Single Mutations in a Minibinder Against a Vibrio OmpA Family Protein

The target was an OmpA family protein from Vibrio, given here as the sequence modelled: MRNTLKCILISSACFGLVTGCSSAQEETTPIIYKNVVYSANDRVSNYFDDQYLIYSSLFSDFEVDRVAEREIRITVPTSYGYAVGKSTLNRDMRSRLATLSKTLNDYKETSIWVHGHTDSQGAYKPNLKLAQARANSVKRELLLNAVTPERVKTVSESFEVPKCTNDTKVGRDCNRRVEIYIRANTLKEPLFK

The starting binder was a minibinder of 80 residues: MELEEYVALFRRIEERLRAAGGEEDRALAEAVRALREAVEDPSKDPDFAEIFRLFRRRFPEIPDPPETGAPFFEELLEAL

Backbone model:
């Protein structure tokens, strides 16, 4: 049954790319990542540690948070990426997203979720549509830079998930944002350590 | 690549696909139109996964997209 899968498939780093060698892979199967062989526990830690450093540098003027062992969030104020009330990305933000895409293509075991947010000014449905269009603009830029479409999802939160108070100008500026979540792909992979 | 350059590139691809005249080529031209419209208007969100699957099926010789810019679509135009 499983014996035919193991004997040849355990032996080499080239086999770290094949998930089909299932019986031995739980703890000992090496994975090649950027030509470096990692243990299962080291793979998870280094995989996101490396990305966190890169994203923190690329977005050094924004918040970049390691929100979980396998999840990074980049918070982009909409005033940085868009003209007021608009959903077309400006050139500088497009350039940063192109660089982000290169890293995402080096770290393919991730999914990207783009959440659009507004402040509480105005009606719900126009804000829902604006937040969605802004999330779509980020998704589109990633796709134009060769990120696989299945990896990228968008969510519009409208004004329903404030980060800061809506009672002050500074708080409303804080709430007008796009959040880019980079998450480990599959629940099939070990999630811990 | 600037958004205007993407729009121009997609229009050229659409034209060449329609000129090729096959049934699959016409379906791909409509898919390229959807990509172009989504670049022009972020409120449009076509099924990108389906669109890219159509391209890969029609042009299996073009490798997965290279690193930056629009190299896939530039190779696609050259193949047409």
């Amino acid at each position: 049954m499983r014996n035919t899968l193991k004997c040849i498939l355990i032996s080499s780093a080239c086999f770290g790319l094949v998930t089909g060698c299932s019986s031995a892979q739980e703890e000992t199967t090496p994975i090649i990542y950027k030509n470096v062989v990692y243990s299962a526990n080291d793979r998870v830690s280094n995989y996101f540690d490396d990305q966190y450093l890169i994203y923190s540098s690329l977005f050094s003027d924004f918040e970049v948070d390691r929100v979980a062992e396998r999840e990074i969030r980049i918070t982009v104020p909409t005033s940085y990426g868009y003209a007021v009330g608009k959903s077309t990305l400006n050139r500088d933000m497009r350039s940063r997203l192109a660089t982000l895409s290169k890293t995402l293509n080096d770290y393919k075991e991730t999914s990207i979720w783009v959440h659009g947010h507004t402040d509480s000014q105005g009606a719900y449905k126009p804000n829902l549509k604006l937040a969605q269009a802004r999330a779509n603009s980020v998704k589109r830029e990633l796709l134009l830079n060769a990120v696989t479409p299945e990896r990228v999802k968008t969510v519009s939160e409208s004004f329903e998930v404030p980060k800061c108070t809506n009672d002050t100008k500074v708080g409303r500026d804080c709430n007008r944002r796009v959040e880019i979540y980079i998450r480990a792909n599959t629940l099939k992979e070990p999630l811990f350590k | 690549m600037e958004l205007e350059e993407y729009v121009a590139l997609f229009r050229r691809i659409e034209e060449r696909l329609r000129a090729a005249g096959g049934e699959e080529d016409r379906a791909l031209a409509e898919a390229v139109r959807a990509l172009r419209e989504a670049v022009e208007d972020p409120s449009k969100d076509p099924d990108f996964a389906e669109i890219f699957r159509l391209f890969r099926r029609r042009f299996p010789e073009i490798p997965d997209p290279p690193e930056t810019g629009a190299p896939f679509f530039e190779e696609l135009l050259e193949a047409l």

All structures and outcomes below were computed by a prediction model, and none has been checked by experiment.

The first candidate carried the mutation Y6Q. Y6 sat in the first helix of the binder, where its side chain hydrogen-bonded to the backbone of target L144 and its ring lay against the same leucine. The predicted affinity fell, and the starting design remained the template. Q6 still rested on L144 but had lost the hydrogen bond. Nearby, binder V39 let go of L144, while binder F48 exchanged target K139 for R140. A likely reason is that glutamine, polar and without a ring, was a poorer partner for leucine than tyrosine.

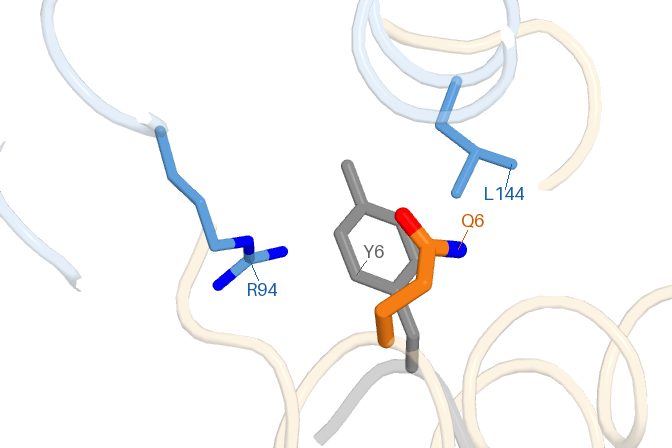
Close-up of Y6Q near target R94 and L144, with the old side chain gray, the new one orange and the target's residues blue. Here and below, any dashes link polar atoms that lie close in one sampled model; the text follows the consensus of the predictions, so the two can differ.

The next candidate was A49I, in the third helix of the binder. The small A49 of the template touched only target E150. Against the target, this variant was predicted to perform better than the template, and I49 was carried forward. The new side chain kept its contact with E150 and also reached target P149. The gain probably came from the larger hydrophobic side chain, which could cover more of the nonpolar proline than alanine could.

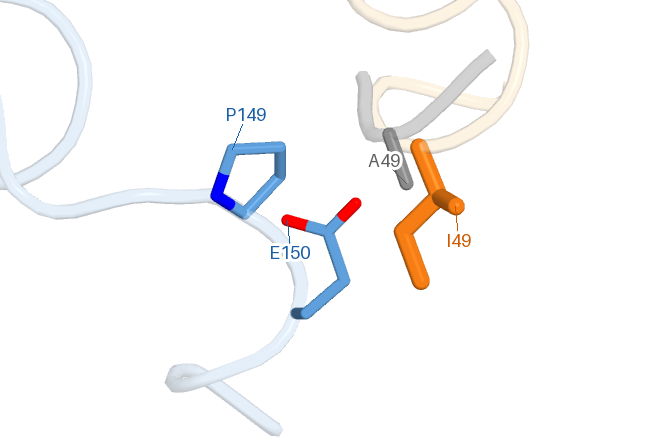
Close-up of A49I beside target P149 and E150, old side chain gray and new one orange.

F48L altered another residue of the third helix. In the template, F48 packed against target K139, L143 and P149. With this mutation adopted, the target was expected to be held more weakly, so F48 was retained. L48 in fact touched all three residues and R140 as well, and binder K44 and F52 gained contacts with R140 and L143. Binder D45, however, lost its salt bridge with target K139 and its contact with N136, and V39 came away from R140. The loss of that charge pairing may have outweighed the added contacts.

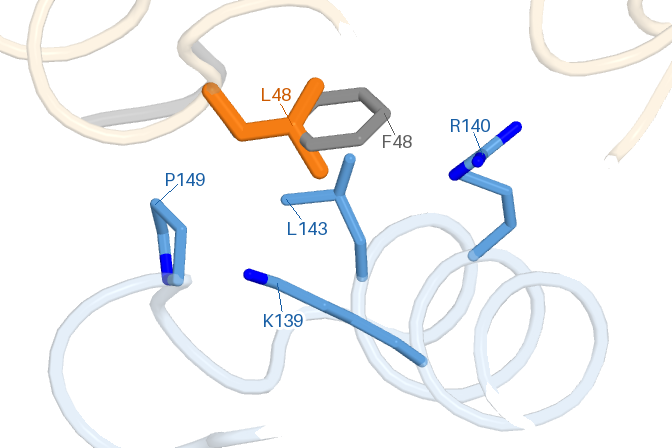
Close-up of F48L with target K139, R140, L143 and P149.

The mutation F10M lay one helical stretch beyond Y6, in the first helix, where F10 of the template packed on target L144. Relative to the template, it was predicted to weaken the association with the target, and F10 stayed. M10 made only slight contact with L144. Methionine is hydrophobic too, but it has no aromatic ring, and the ring may be what this spot used.

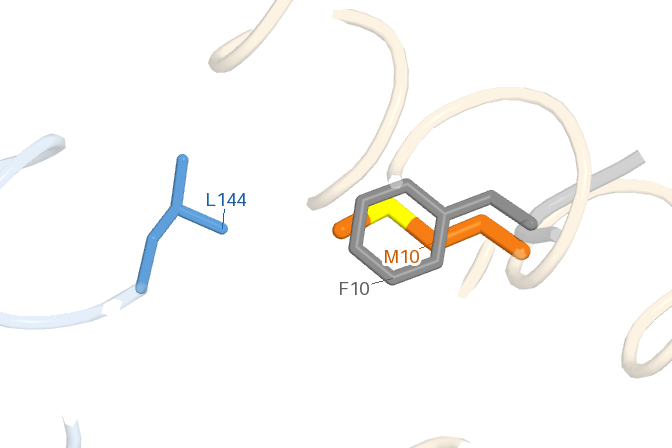
Close-up of F10M at target L144.

L3F changed a residue at the start of the first helix, where L3 lay against target R94. For this variant, the predicted strength of binding shrank, and the template was unchanged. F3 also lay against R94, and no contact was reported lost elsewhere. The contacts therefore do not explain the result; they show only that a larger, aromatic side chain in the same place brought no predicted benefit.

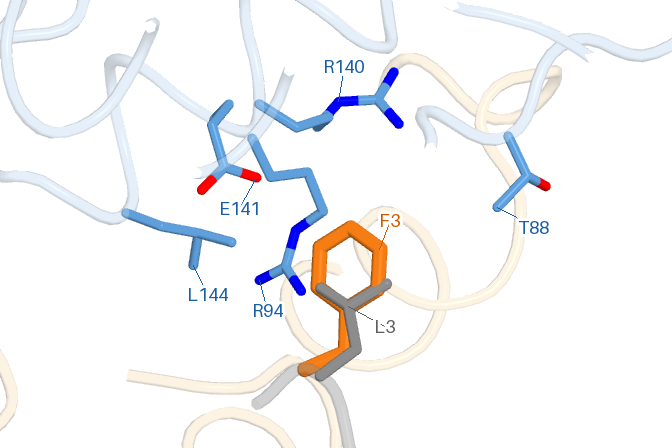
Close-up of L3F with target T88, R94, R140, E141 and L144.

G69V was placed in the loop leading to the fourth helix of the binder. G69 had only a marginal contact with target A146. The predicted affinity dropped by a large margin, and glycine was kept. The model did not settle on a reliable arrangement for this candidate, so no new contacts can be read from it. Valine is bulkier than glycine, and the loop may have had no room for the extra size.

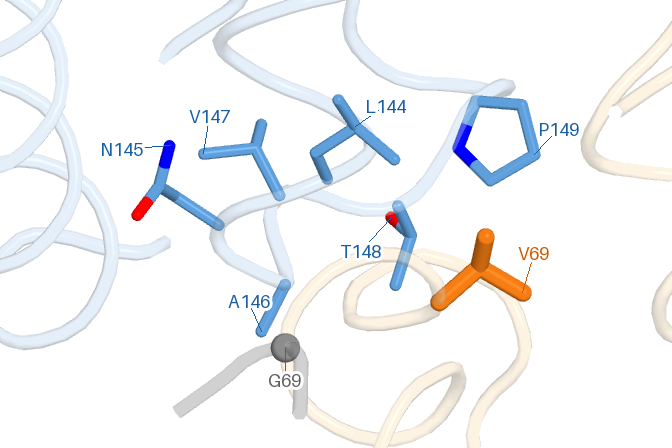
Close-up of G69V, the variant laid onto the earlier design's pose, with target L144, N145, A146, V147, T148 and P149.

Y6K returned to the tyrosine that hydrogen-bonded to the backbone of target L144 and packed on its side chain. This variant was predicted to perform far worse than the template, which kept Y6. The binder moved on the target, and K6 hydrogen-bonded to target N145 instead. Binder L3 and E4 both gained contact with R91, E4 through a salt bridge, and the backbone of V39 gained a hydrogen bond to R94. In exchange, the backbone bond from M1 to R94 was lost, as were the contacts of V39 with R140 and of P42 with S87. A charged lysine was probably ill suited to sit against leucine.

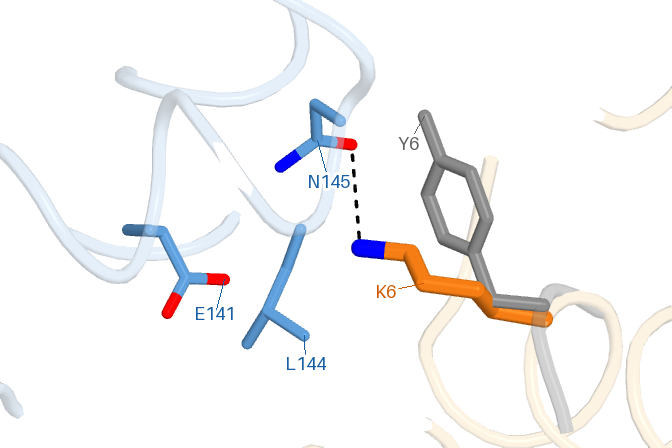
Close-up of Y6K, the old binder laid onto the new pose, with target E141, L144 and N145.

F48N tested the third-helix phenylalanine again, with its contacts to target K139, L143 and P149. Were it adopted, the target was expected to be held much more weakly, and F48 was left in place. The binder's pose shifted, and N48 had no lasting contact with the target. Asparagine is small and polar, and so could hardly replace a large hydrophobic ring beside leucine and proline.

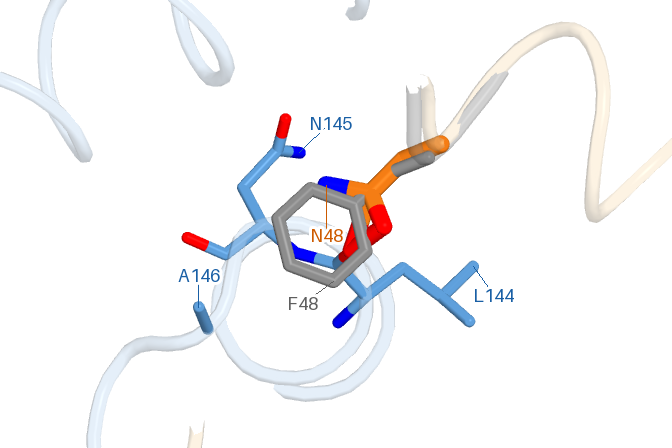
Close-up of F48N, the old binder laid onto the new pose, with target L144, N145 and A146.

R56L concerned a residue further along the third helix, where R56 formed a salt bridge with target E150. The mutation was predicted to weaken the association with the target greatly, and the arginine was retained. L56 had no lasting contact with the target. Leucine carries no charge, so the pairing with the acidic E150 was lost, which is the likely cause.

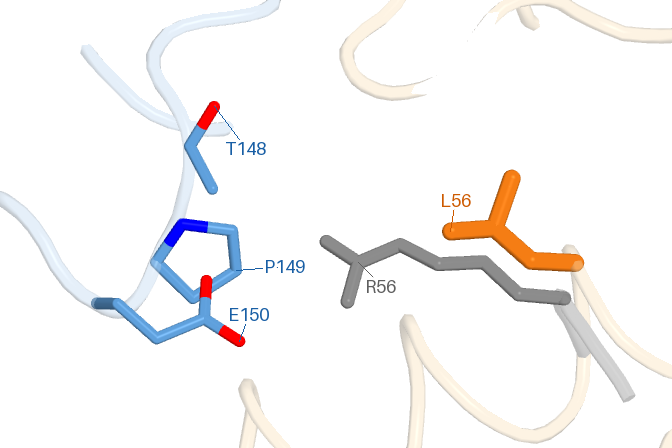
Close-up of R56L with target T148, P149 and E150.

Y6Q was then tried a second time, now in the template containing I49. Y6 still made its hydrogen bond to the backbone of target L144 and packed on that residue. The predicted strength of binding shrank severely, a larger fall than in the starting design, and Y6 was kept. Q6 had only faint contact with L144, whereas it had rested on it before. The direction agreed with the earlier attempt, and the loss of both ring and hydrogen bond again offers a plausible reason.

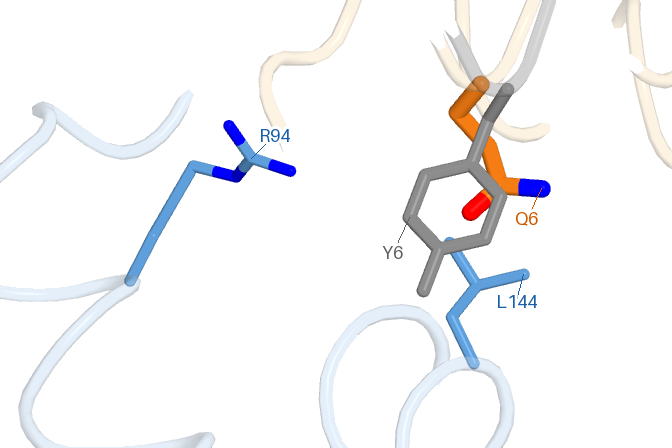
Close-up of Y6Q in the template containing I49, with target R94 and L144.

F10N replaced the first-helix phenylalanine that packed on target L144. The variant showed a large predicted loss of affinity, and the template did not change. The model gave no dependable placement for this candidate, so the fate of N10 is uncertain. A polar amide in place of a hydrophobic ring would be expected to suit leucine poorly.

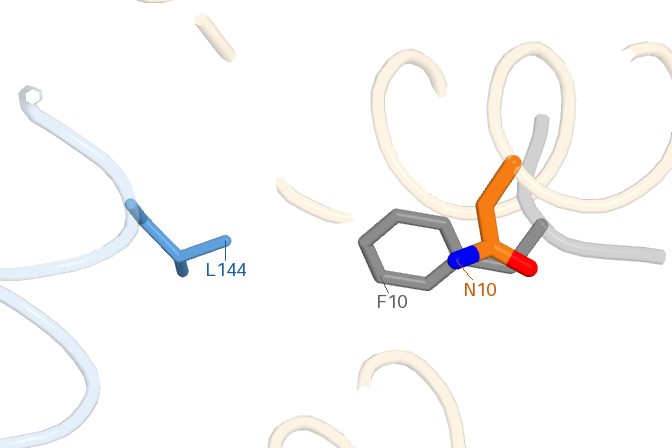
Close-up of F10N at target L144.

F10I addressed the same contact with L144, this time with a branched hydrophobic side chain. Against the target, it was predicted to perform far worse than the template, and F10 remained. Again the placement was too uncertain for contacts to be read. Since methionine, asparagine and isoleucine all fell short here, being hydrophobic was apparently not enough, and the aromatic ring itself may have mattered.

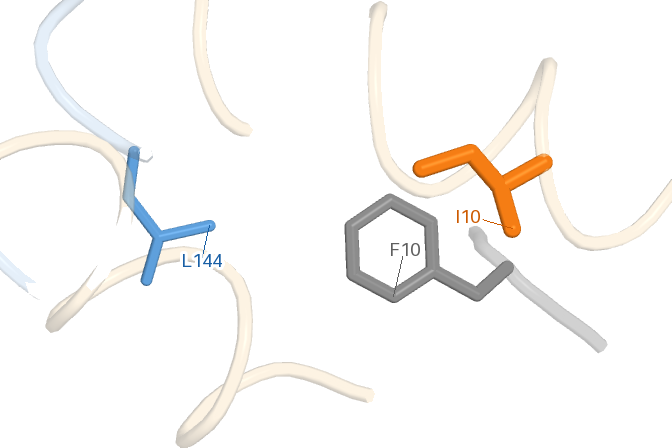
Close-up of F10I, the variant laid onto the earlier design's pose, at target L144.

E2R reversed the charge of a residue near the start of the chain, ahead of the first helix. E2 formed a salt bridge with target R91. With arginine there, the target was expected to be held more weakly, and the glutamate was kept. R2 made only glancing contact with target R91 and R94. Both are positively charged, so repulsion probably replaced the former attraction.

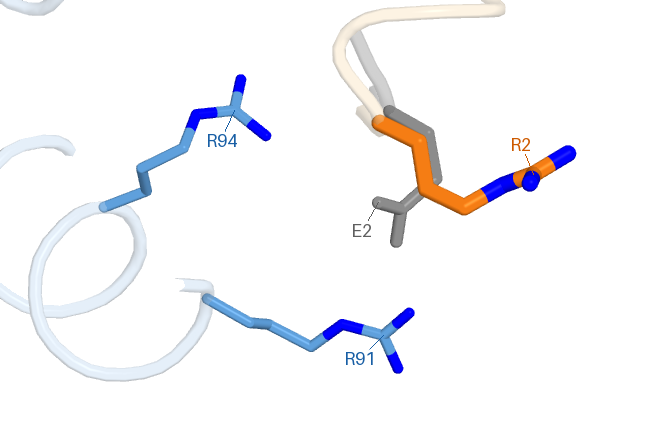
Close-up of E2R with target R91 and R94.

P66D was a mutation in the loop between the third and fourth helices, where P66 grazed target A146. Relative to the template, it was predicted to strengthen the association with the target, and D66 joined I49 in the template. The new side chain lay against target K108 and T148. An acidic residue close to a lysine is favorable in charge, which probably helped, although no salt bridge was reported.

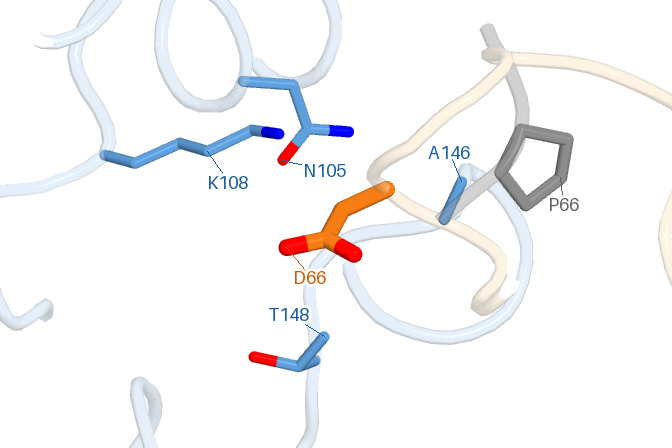
Close-up of P66D, the old binder laid onto the new pose, with target N105, K108, A146 and T148.

I49F enlarged the third-helix residue introduced earlier, which touched target P149 and E150. For this variant, the predicted strength of binding shrank, and I49 was retained. F49 kept E150 but lost P149. The phenylalanine was perhaps too large to settle against the proline as isoleucine had done.

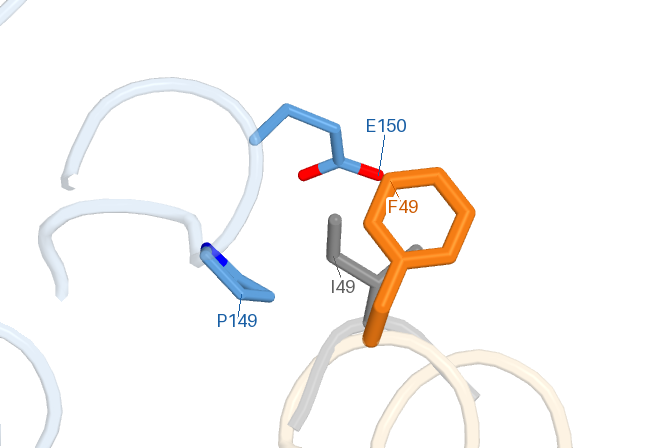
Close-up of I49F with target P149 and E150.

T68L lay in the same loop as D66, at a residue with no lasting contact with the target. The predicted affinity was at parity with the template, which was left as it was. L68 only brushed target A146, a contact apparently too slight to matter.

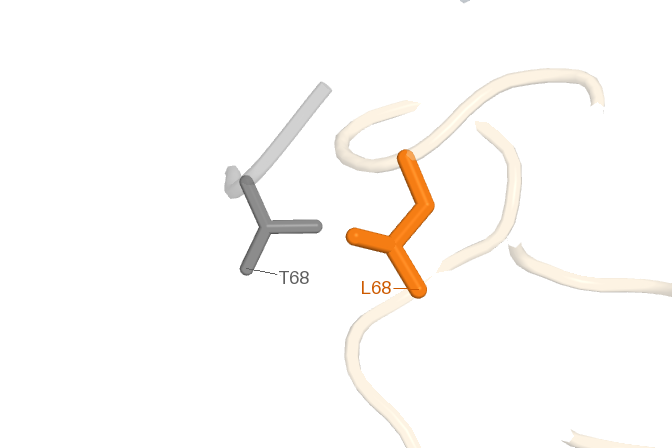
Close-up of T68L, the old binder laid onto the new pose, with no target residue near enough to be drawn.

F72Y added a hydroxyl group to a ring in the fourth helix. F72 had no lasting contact with the target. This variant was predicted to perform better than the template, and Y72 was carried forward with I49 and D66. Y72 did not touch the target either, so the contacts do not explain the gain.

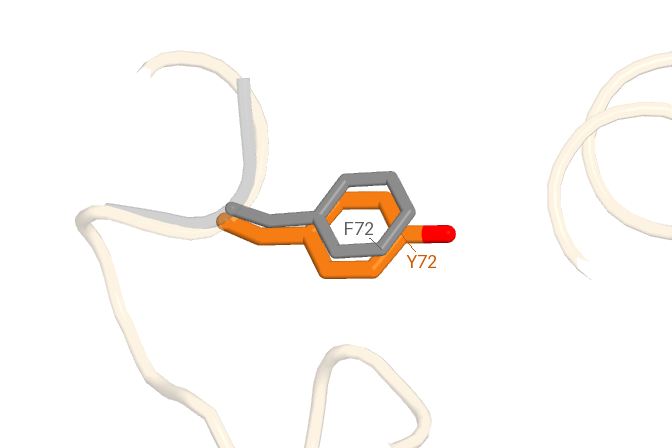
Close-up of F72Y, with no target residue near enough to be drawn.

D64R reversed a charge in the loop after the third helix, at a residue without lasting contact with the target. With this mutation, the target was expected to be held more weakly, and D64 was kept. R64 made no contact itself, but binder P65 lost target A146 and F73 lost L144. The charge reversal may have disturbed the loop and, through it, these neighbors.

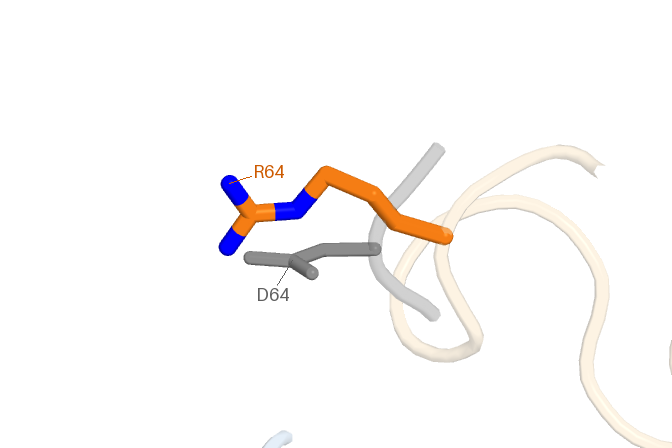
Close-up of D64R, with no target residue near enough to be drawn.

The best design overall was therefore the template carrying A49I, P66D and F72Y, predicted to bind far more strongly than the starting design, with a confidently modelled interface: MELEEYVALFRRIEERLRAAGGEEDRALAEAVRALREAVEDPSKDPDFIEIFRLFRRRFPEIPDPDETGAPYFEELLEAL

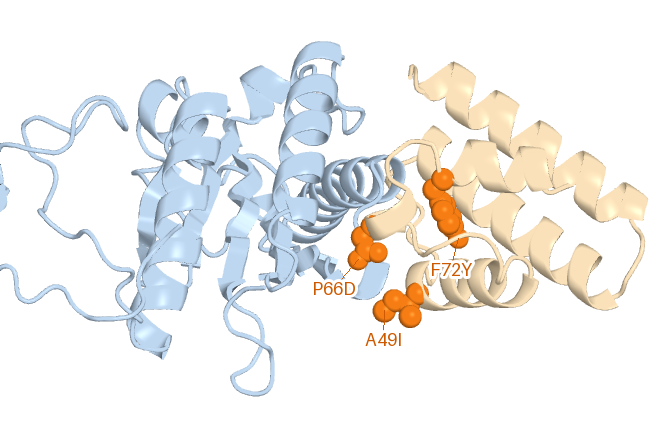
The whole final complex, target pale blue and binder pale orange, with the side chains that differ from the start as orange spheres.

Taken together, the predictions favor a binder that keeps aromatic side chains around target L144 and its neighbors. Position 6 favored tyrosine over glutamine and lysine, position 10 phenylalanine over methionine, isoleucine and asparagine, and position 48 phenylalanine over leucine and asparagine. Beside P149 and E150, position 49 favored a mid-sized hydrophobic residue: isoleucine was preferred to both alanine and phenylalanine. Charges should oppose those of the target, with an acid at position 2 facing R91, a base at position 56 facing E150 and, more tentatively, an acid at position 66 near K108. The predictions advise against like charges beside the target's arginines, polar replacements for the buried rings, and bulk at G69. Leucine at position 3 and aspartate at position 64 are best left alone, though the evidence is a single mutation each. The benefit of Y72 remains unexplained, and V39, P42, D45 and F52, which also touch the target, were never mutated, so their importance is only suggested by their contacts.